The target was a glutaredoxin from Kyanoviridae.

Target sequence: MQNNMDIVMYSIPGCKYCLHAKELFRRAKVDYEHYVVGKDLTKTDLLEKYPLAHGYPYIVIDGEPIVGGLVETAKLFVQKGLVSSKS

Starting minibinder sequence: MNEELEELYELAMQYLEEGDFEAFEKYFKLFLRAYLKNPSEEAQELVYEAIEKFYELMDEEQEEEFSEFIIEFLIEELEQD

Computed backbone of the complex, before any changes:
């Protein structure tokens, strides 16, 4: 069992910074769910679940929002050994 | 603190607008390093907004290369700490 994290990413249409999150997840070889605000749910729906959501990609792991977003998620993956600069 | 991030962002944006990608990458690296030294919610917002603005000036091929560049650089920096 390589990865048991429940990863959810919330993005918007045309979110270019979200490409970084997708690349990170690809390198870590983790599965994730991806929802597009404005297509799969409304911004109001997102804010009802996560009132402090304030940027895309908005990343939630095991039901807990990652404060620091992509950068903090990358730090977690490095610490867990899921990614490295040579992979 | 945020003044350093804003200054580095403006330099990176200037070089990107000029099409000088080597200089752009140099100042982007400094920008990201400054953030990583003293991360905060305010600094994070500046970084997200800056990245979106940088992408607005890129075509699809440049965007793909930049996303790979960012992730590789970020991992390298995080491994050094």
């Amino acid at each position: 069992m390589q990865n048991n994290m429940d990863i959810v990413m919330y993005s918007i249409p045309g979110c270019k910074y979200c490409l970084h999150a997708k690349e990170l997840f690809r390198r870590a070889k983790v599965d994730y769910e991806h929802y597009v605000v404005g297509k799969d749910l409304t911004k109001t729906d997102l804010l009802e679940k996560y009132p402090l959501a304030h940027g895309y990609p908005y990343i939630v792991i095991d039901g807990e929002p990652i404060v620091g977003g992509l950068v903090e998620t990358a730090k977690l993956f490095v610490q867990k050994g899921l990614v490295s600069s040579k992979s | 603190m945020n003044e350093e991030l804003e200054e580095l962002y403006e330099l990176a944006m200037q070089y990107l607008e000029e099409g000088d990608f080597e200089a752009f990458e140099k100042y982007f690296k400094l920008f990201l390093r400054a953030y990583l030294k003293n991360p905060s919610e305010e600094a994070q917002e500046l970084v997200y907004e800056a990245i979106e603005k940088f992408y607005e000036l890129m075509d699809e091929e440049q965007e793909e290369e930049f996303s790979e560049f960012i992730i590789e650089f970020l991992i390298e920096e995080l491994e050094q700490d």

All structures and binding effects described here were predicted by computation, and none was measured in a laboratory.

The first variant changed the starting design, the initial template, by L36T in helix 2 and L74R and E79Q in helix 4. Binder Leu36 had grazed target Val71, Leu74 had rested on target Val71 and Ala74, and Glu79 had hydrogen-bonded to target Ser85. The calculation disfavored the variant and gave no reliable binding mode. Arginine's charge may have been a poor match for the nonpolar patch.

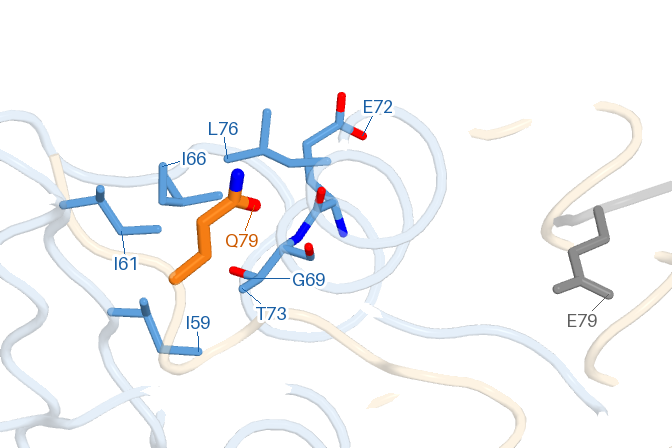
E79Q overlaid on the template's pose near target Ile66, Gly69 and Glu72, with the old side chain gray, the new one orange and target residues blue. Only one of the repeated predictions is pictured each time, with dashes for its possible hydrogen bonds; the description keeps to bonds found in a majority of the models.

The next variant combined I51V in helix 3 with F73H and L74M in helix 4. Binder Ile51 had lain against target Tyr17 and His20, Leu74 against the nonpolar patch, and Phe73 had no stable partner. Predicted affinity was essentially unchanged. Val51 and Met74 kept the old contacts, as suits conservative hydrophobic swaps, and His73 stayed out of the interface.

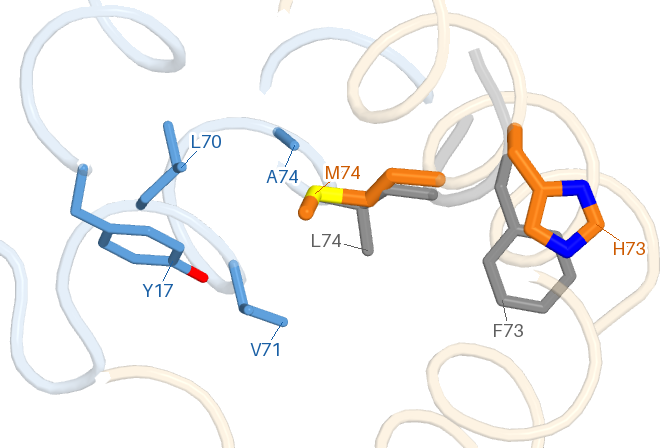
L74M and F73H with target Tyr17, Leu70, Val71 and Ala74.

V47R, E68Q and L78A followed. Binder Val47 in helix 3 had brushed target Tyr17, while in helix 4 Glu68 had sat near the like-charged target Glu23 and Leu78 had covered target Ala74 and Lys75. The predicted effect was neutral. Arg47 found no lasting partner, Gln68 settled against Glu23, and Ala78 touched Lys75 and Val78. Relief of repulsion may have offset the loss of leucine's bulk.

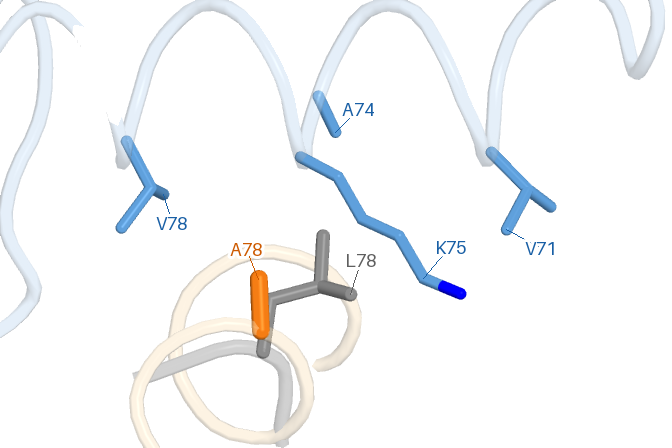
L78A with target Ala74, Lys75 and Val78.

Another variant carried Y48K, S67I and L74M. Binder Tyr48 in helix 3 had leaned on target Tyr17, Ser67 in helix 4 had scarcely reached target Leu19 and His20, and Leu74 had met target Val71 and Ala74. It came out ahead in the prediction and became the template. Lys48 retained Tyr17 and hydrogen-bonded to the backbone of target Tyr56, Ile67 packed against target Leu19, His20 and Glu23, and Met74 kept leucine's partners. The new hydrogen bond and the fuller packing were both plausible contributors.

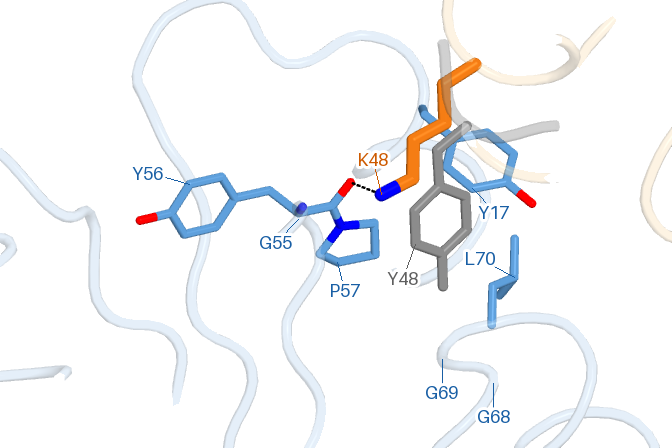
Y48K with target Tyr17, Gly55 and Tyr56.

E41L and Y55W in helix 3 were then tested with E79P. Binder Glu41 had hydrogen-bonded to target His54, Tyr55 had packed against target Lys16 and hydrogen-bonded to His20, and Glu79 had held target Ser85. Predicted affinity was lower, and the binder sat differently. Leu41 only skimmed target Val67, Trp55 lay on target Tyr17 and His20, and Pro79 made no persistent contact. Losing polar anchors at both ends of the interface may have allowed the shift.

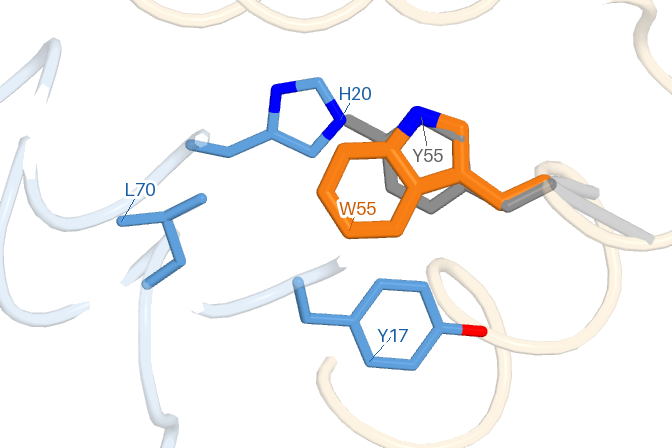
Y55W with target Tyr17, His20 and Leu70, the old binder overlaid on the new pose.

Y55W was next paired with E63P and I71V in helix 4. Binder Tyr55 and Glu63 had both engaged target Lys16, the latter through a salt bridge, and Ile71 had spanned target His20, Glu23, Leu24 and Arg27. The variant came out level in the prediction. Trp55 lay on Lys16 and target Leu19, Pro63 lost the salt bridge, and Val71 no longer reached Arg27. New contacts from binder Phe66 and Ile67 to His20 may have compensated.

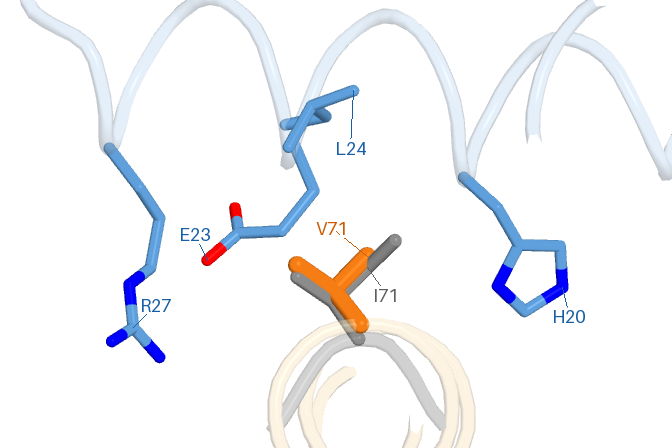
I71V with target His20, Glu23, Leu24 and Arg27.

I51V, Y55H and E76K were introduced together. Binder Ile51 and Tyr55 had flanked target His20, and Glu76 in helix 4 had touched target Ser85. The set was predicted to impair binding severely, and no dependable complex emerged. Charge reversal near the target's C-terminal tail was one possible cause.

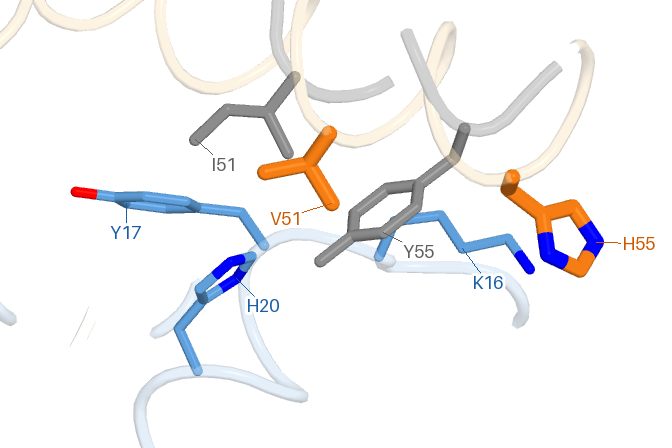
Y55H and I51V overlaid on the template's pose with target Lys16, Tyr17 and His20.

A further variant contained I71V, E79D and D81E. Binder Ile71 had covered the target helix from His20 to Arg27, Glu79 had bonded to target Ser85, and terminal Asp81 had been free of steady contacts. The calculation showed no preference. Val71 again lost Arg27, Glu81 remained free, and the hydrogen bonds of binder Glu41 and Lys48 disappeared. Asp79 preserved the bonds to Ser85, suggesting that a shorter carboxylate could serve there.

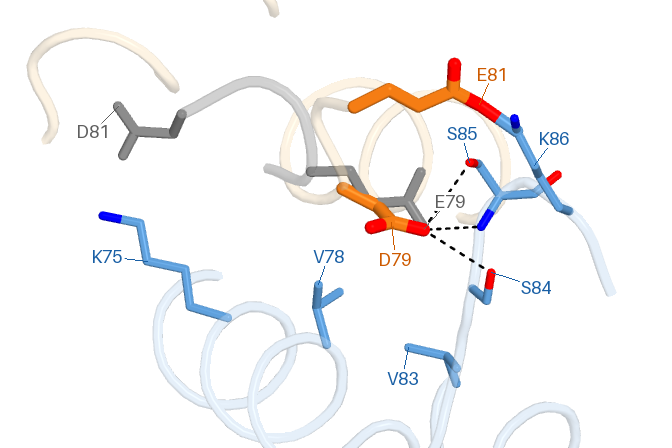
E79D and D81E with target Val78, Ser84 and Ser85.

E41M, Y55K and E63R replaced the binder's hydrogen-bond partners for target His54 and His20 and its salt-bridge partner for target Lys16, respectively. The predicted effect was strongly negative, with no trustworthy placement of the binder. Since the salt bridge had proved dispensable in the E63P variant, repulsion between Lys16 and the new positive charges was a likelier explanation.

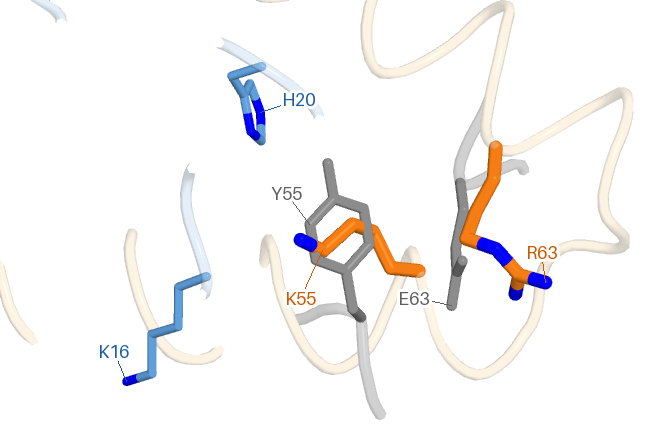
Y55K and E63R with target Lys16 and His20.

Q44Y, V47L and Y55R all lay in helix 3. Binder Gln44 and Val47 had lightly touched target Tyr17, Gln44 also reaching target Gly68, and Tyr55 had engaged target Lys16 and His20. The variant came out far behind in the prediction, without a well-defined complex. Arginine again put positive charge by Lys16, and the bulkier residues may have crowded Tyr17.

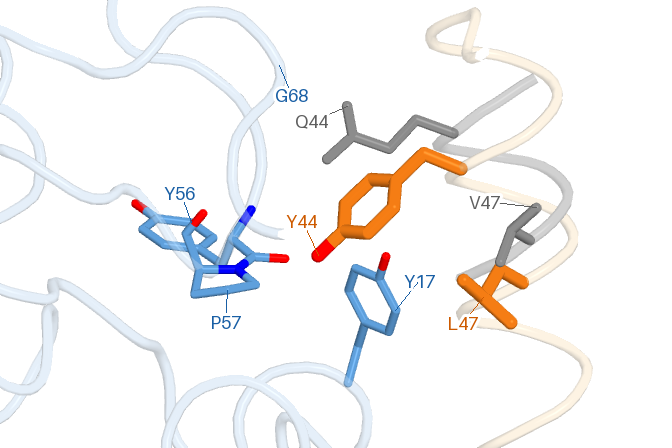
Q44Y and V47L overlaid on the template's pose with target Tyr17, Tyr56 and Gly68.

Y55H was then tested alone, replacing the binder tyrosine that lay against target Lys16 and His20. It was predicted to improve binding and was carried forward. His55 kept the Lys16 contact and the hydrogen bond to His20. Binder Glu52 gained hydrogen bonds to the backbone of target Lys16 and Tyr17, and binder Phe66 met His20. The smaller ring probably let these neighbors approach, which also made histidine alone an unlikely cause of the E76K variant's decline.

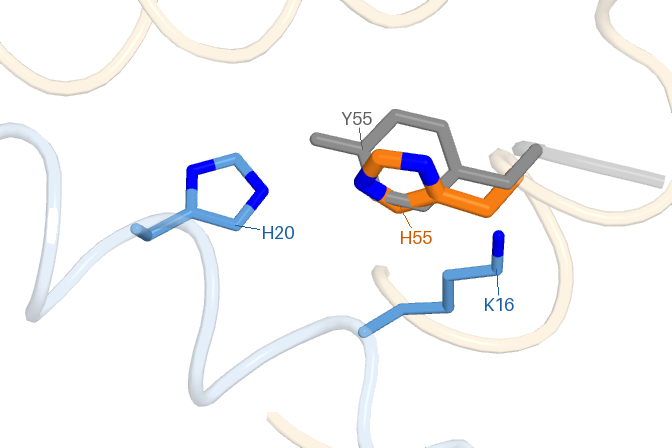
Y55H with target Lys16 and His20.

The new template received I51V, E52D and E79Y. Binder Ile51 had contacted target Tyr17 and His20, Glu52 the backbone of target Lys16 and Tyr17, and Glu79 had hydrogen-bonded to target Ser84 and Ser85. Predicted affinity was much lower, and the binding mode was unresolved. Aspartate may have been too short to reach the backbone, and tyrosine ill-suited to the serines.

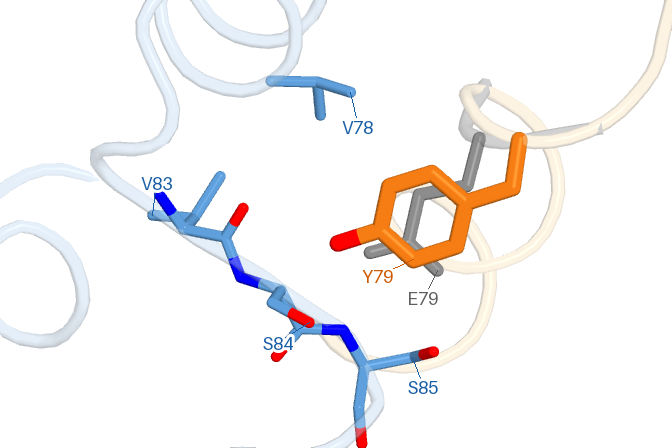
E79Y overlaid on the template's pose with target Val83, Ser84 and Ser85.

E52I, E72Q and L78E came next. Binder Glu52 had bonded to the target backbone, Glu72 in helix 4 had formed a salt bridge with target Arg27, and Leu78 had covered target Ala74 and Lys75. The calculation heavily disfavored the variant and could not place it reliably. Isoleucine's side chain cannot hydrogen-bond, glutamine lacks the charge, and glutamate suits Ala74 poorly, so any of them could have contributed.

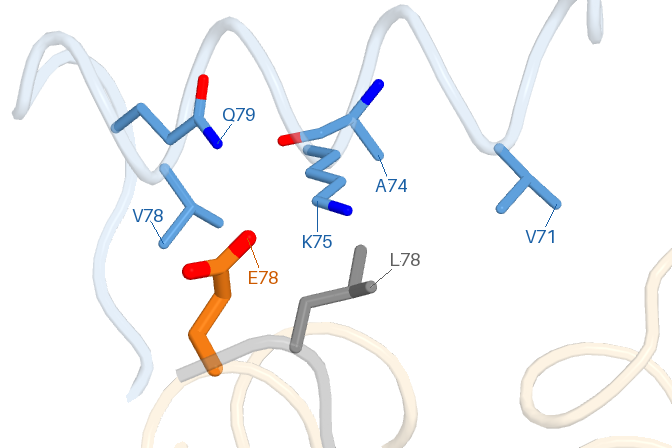
L78E overlaid on the template's pose with target Ala74, Lys75 and Val78.

I75F, E76L and E79R altered the end of helix 4. Binder Ile75 had nestled among target Arg27, Val83, Ser84 and Ser85, while Glu76 and Glu79 had also met Ser85. Predicted affinity fell sharply, and no credible arrangement was found. Phenylalanine may have been too large, and the loss of both acids probably weakened the hold on the tail.

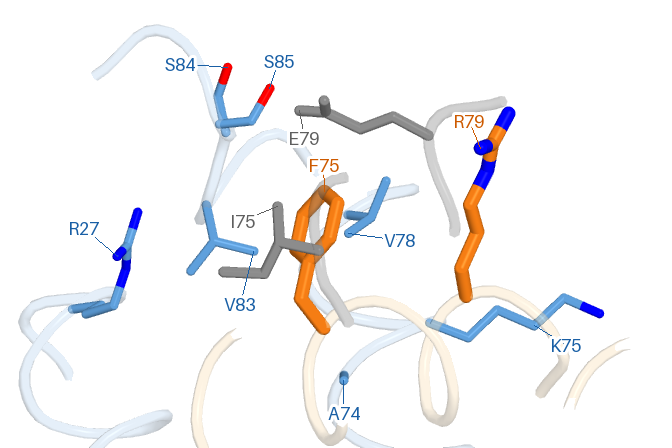
I75F and E79R overlaid on the template's pose with target Arg27, Val83, Ser84 and Ser85.

I51V was also combined with I70A and E72D in helix 4. Binder Ile51 had touched target Tyr17 and His20, Ile70 had pressed on His20, and Glu72 had paired with target Arg27 and touched Ser85. The variant was strongly favored by the calculation and became the template. Val51 kept its partners, Ala70 only grazed His20, and Asp72 retained the salt bridge. Binder Glu68 no longer lay close to target Glu23 and formed a backbone hydrogen bond to Arg27, which binder Ile71 also contacted. Smaller side chains may have let helix 4 seat better, although the contacts did not fully explain so large a gain.

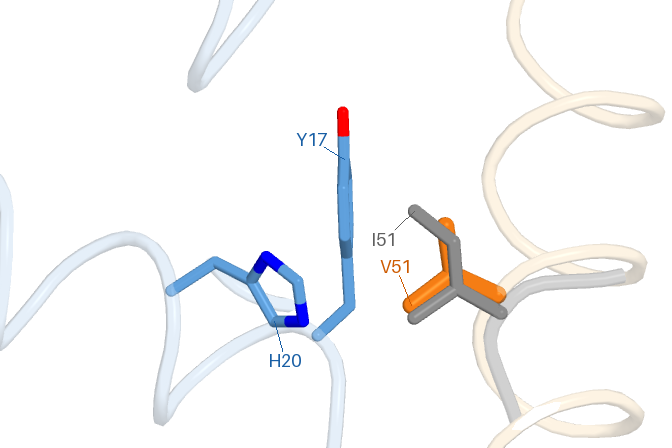
I51V with target Tyr17 and His20.

L78A was tested alone, shortening the binder residue that covered target Ala74 and Lys75. Its predicted effect was large and negative. Ala78 touched Lys75 and target Val78 but lost Ala74, and new packing by binder Leu36, Val47 and Met74 did not compensate. Leucine's bulk apparently mattered here, and the earlier neutral result may have reflected the accompanying mutations or the different template.

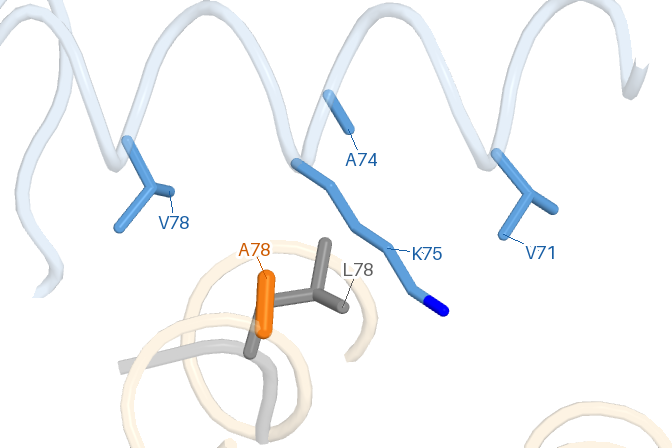
L78A with target Val71, Ala74, Lys75 and Val78.

The best design carried Y48K, I51V, Y55H, S67I, I70A, E72D and L74M. Its interface was modelled with confidence, and its predicted affinity was much higher than that of the starting design.

Final sequence: MNEELEELYELAMQYLEEGDFEAFEKYFKLFLRAYLKNPSEEAQELVKEAVEKFHELMDEEQEEEFIEFAIDFMIEELEQD

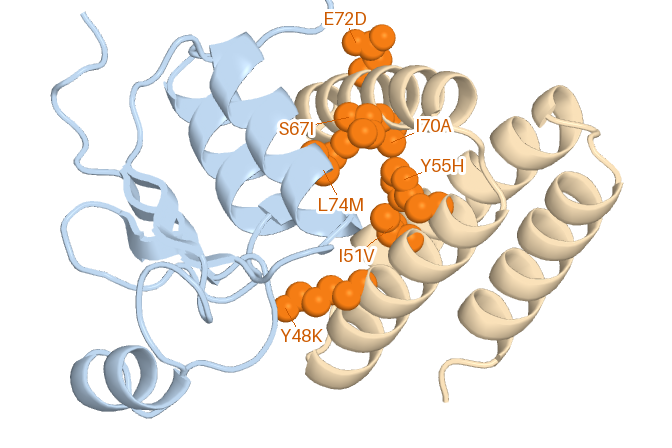
The final complex, with the target pale blue, the binder pale orange and side chains differing from the start as orange spheres.

Overall, the predictions favored a binder whose helices 3 and 4 met the target's Lys16 to Arg27 helix with compact side chains. These included valine at binder position 51, histidine at 55, isoleucine at 67 and alanine at 70, with isoleucine or valine at 71. The target's Val71 to Lys75 patch suited leucine or methionine at binder position 74 and leucine at 78. Polar anchoring came from lysine at 48 and from acids: Glu52 at the target backbone, Asp72 at target Arg27, and glutamate or aspartate at 79 by the tail serines. The calculations argued against positive charge near target Lys16 or the tail, charged residues on the nonpolar patch, and shortening binder Leu78. Only Y55H and L78A were tested singly, so the other preferences remained inferences from combined mutations.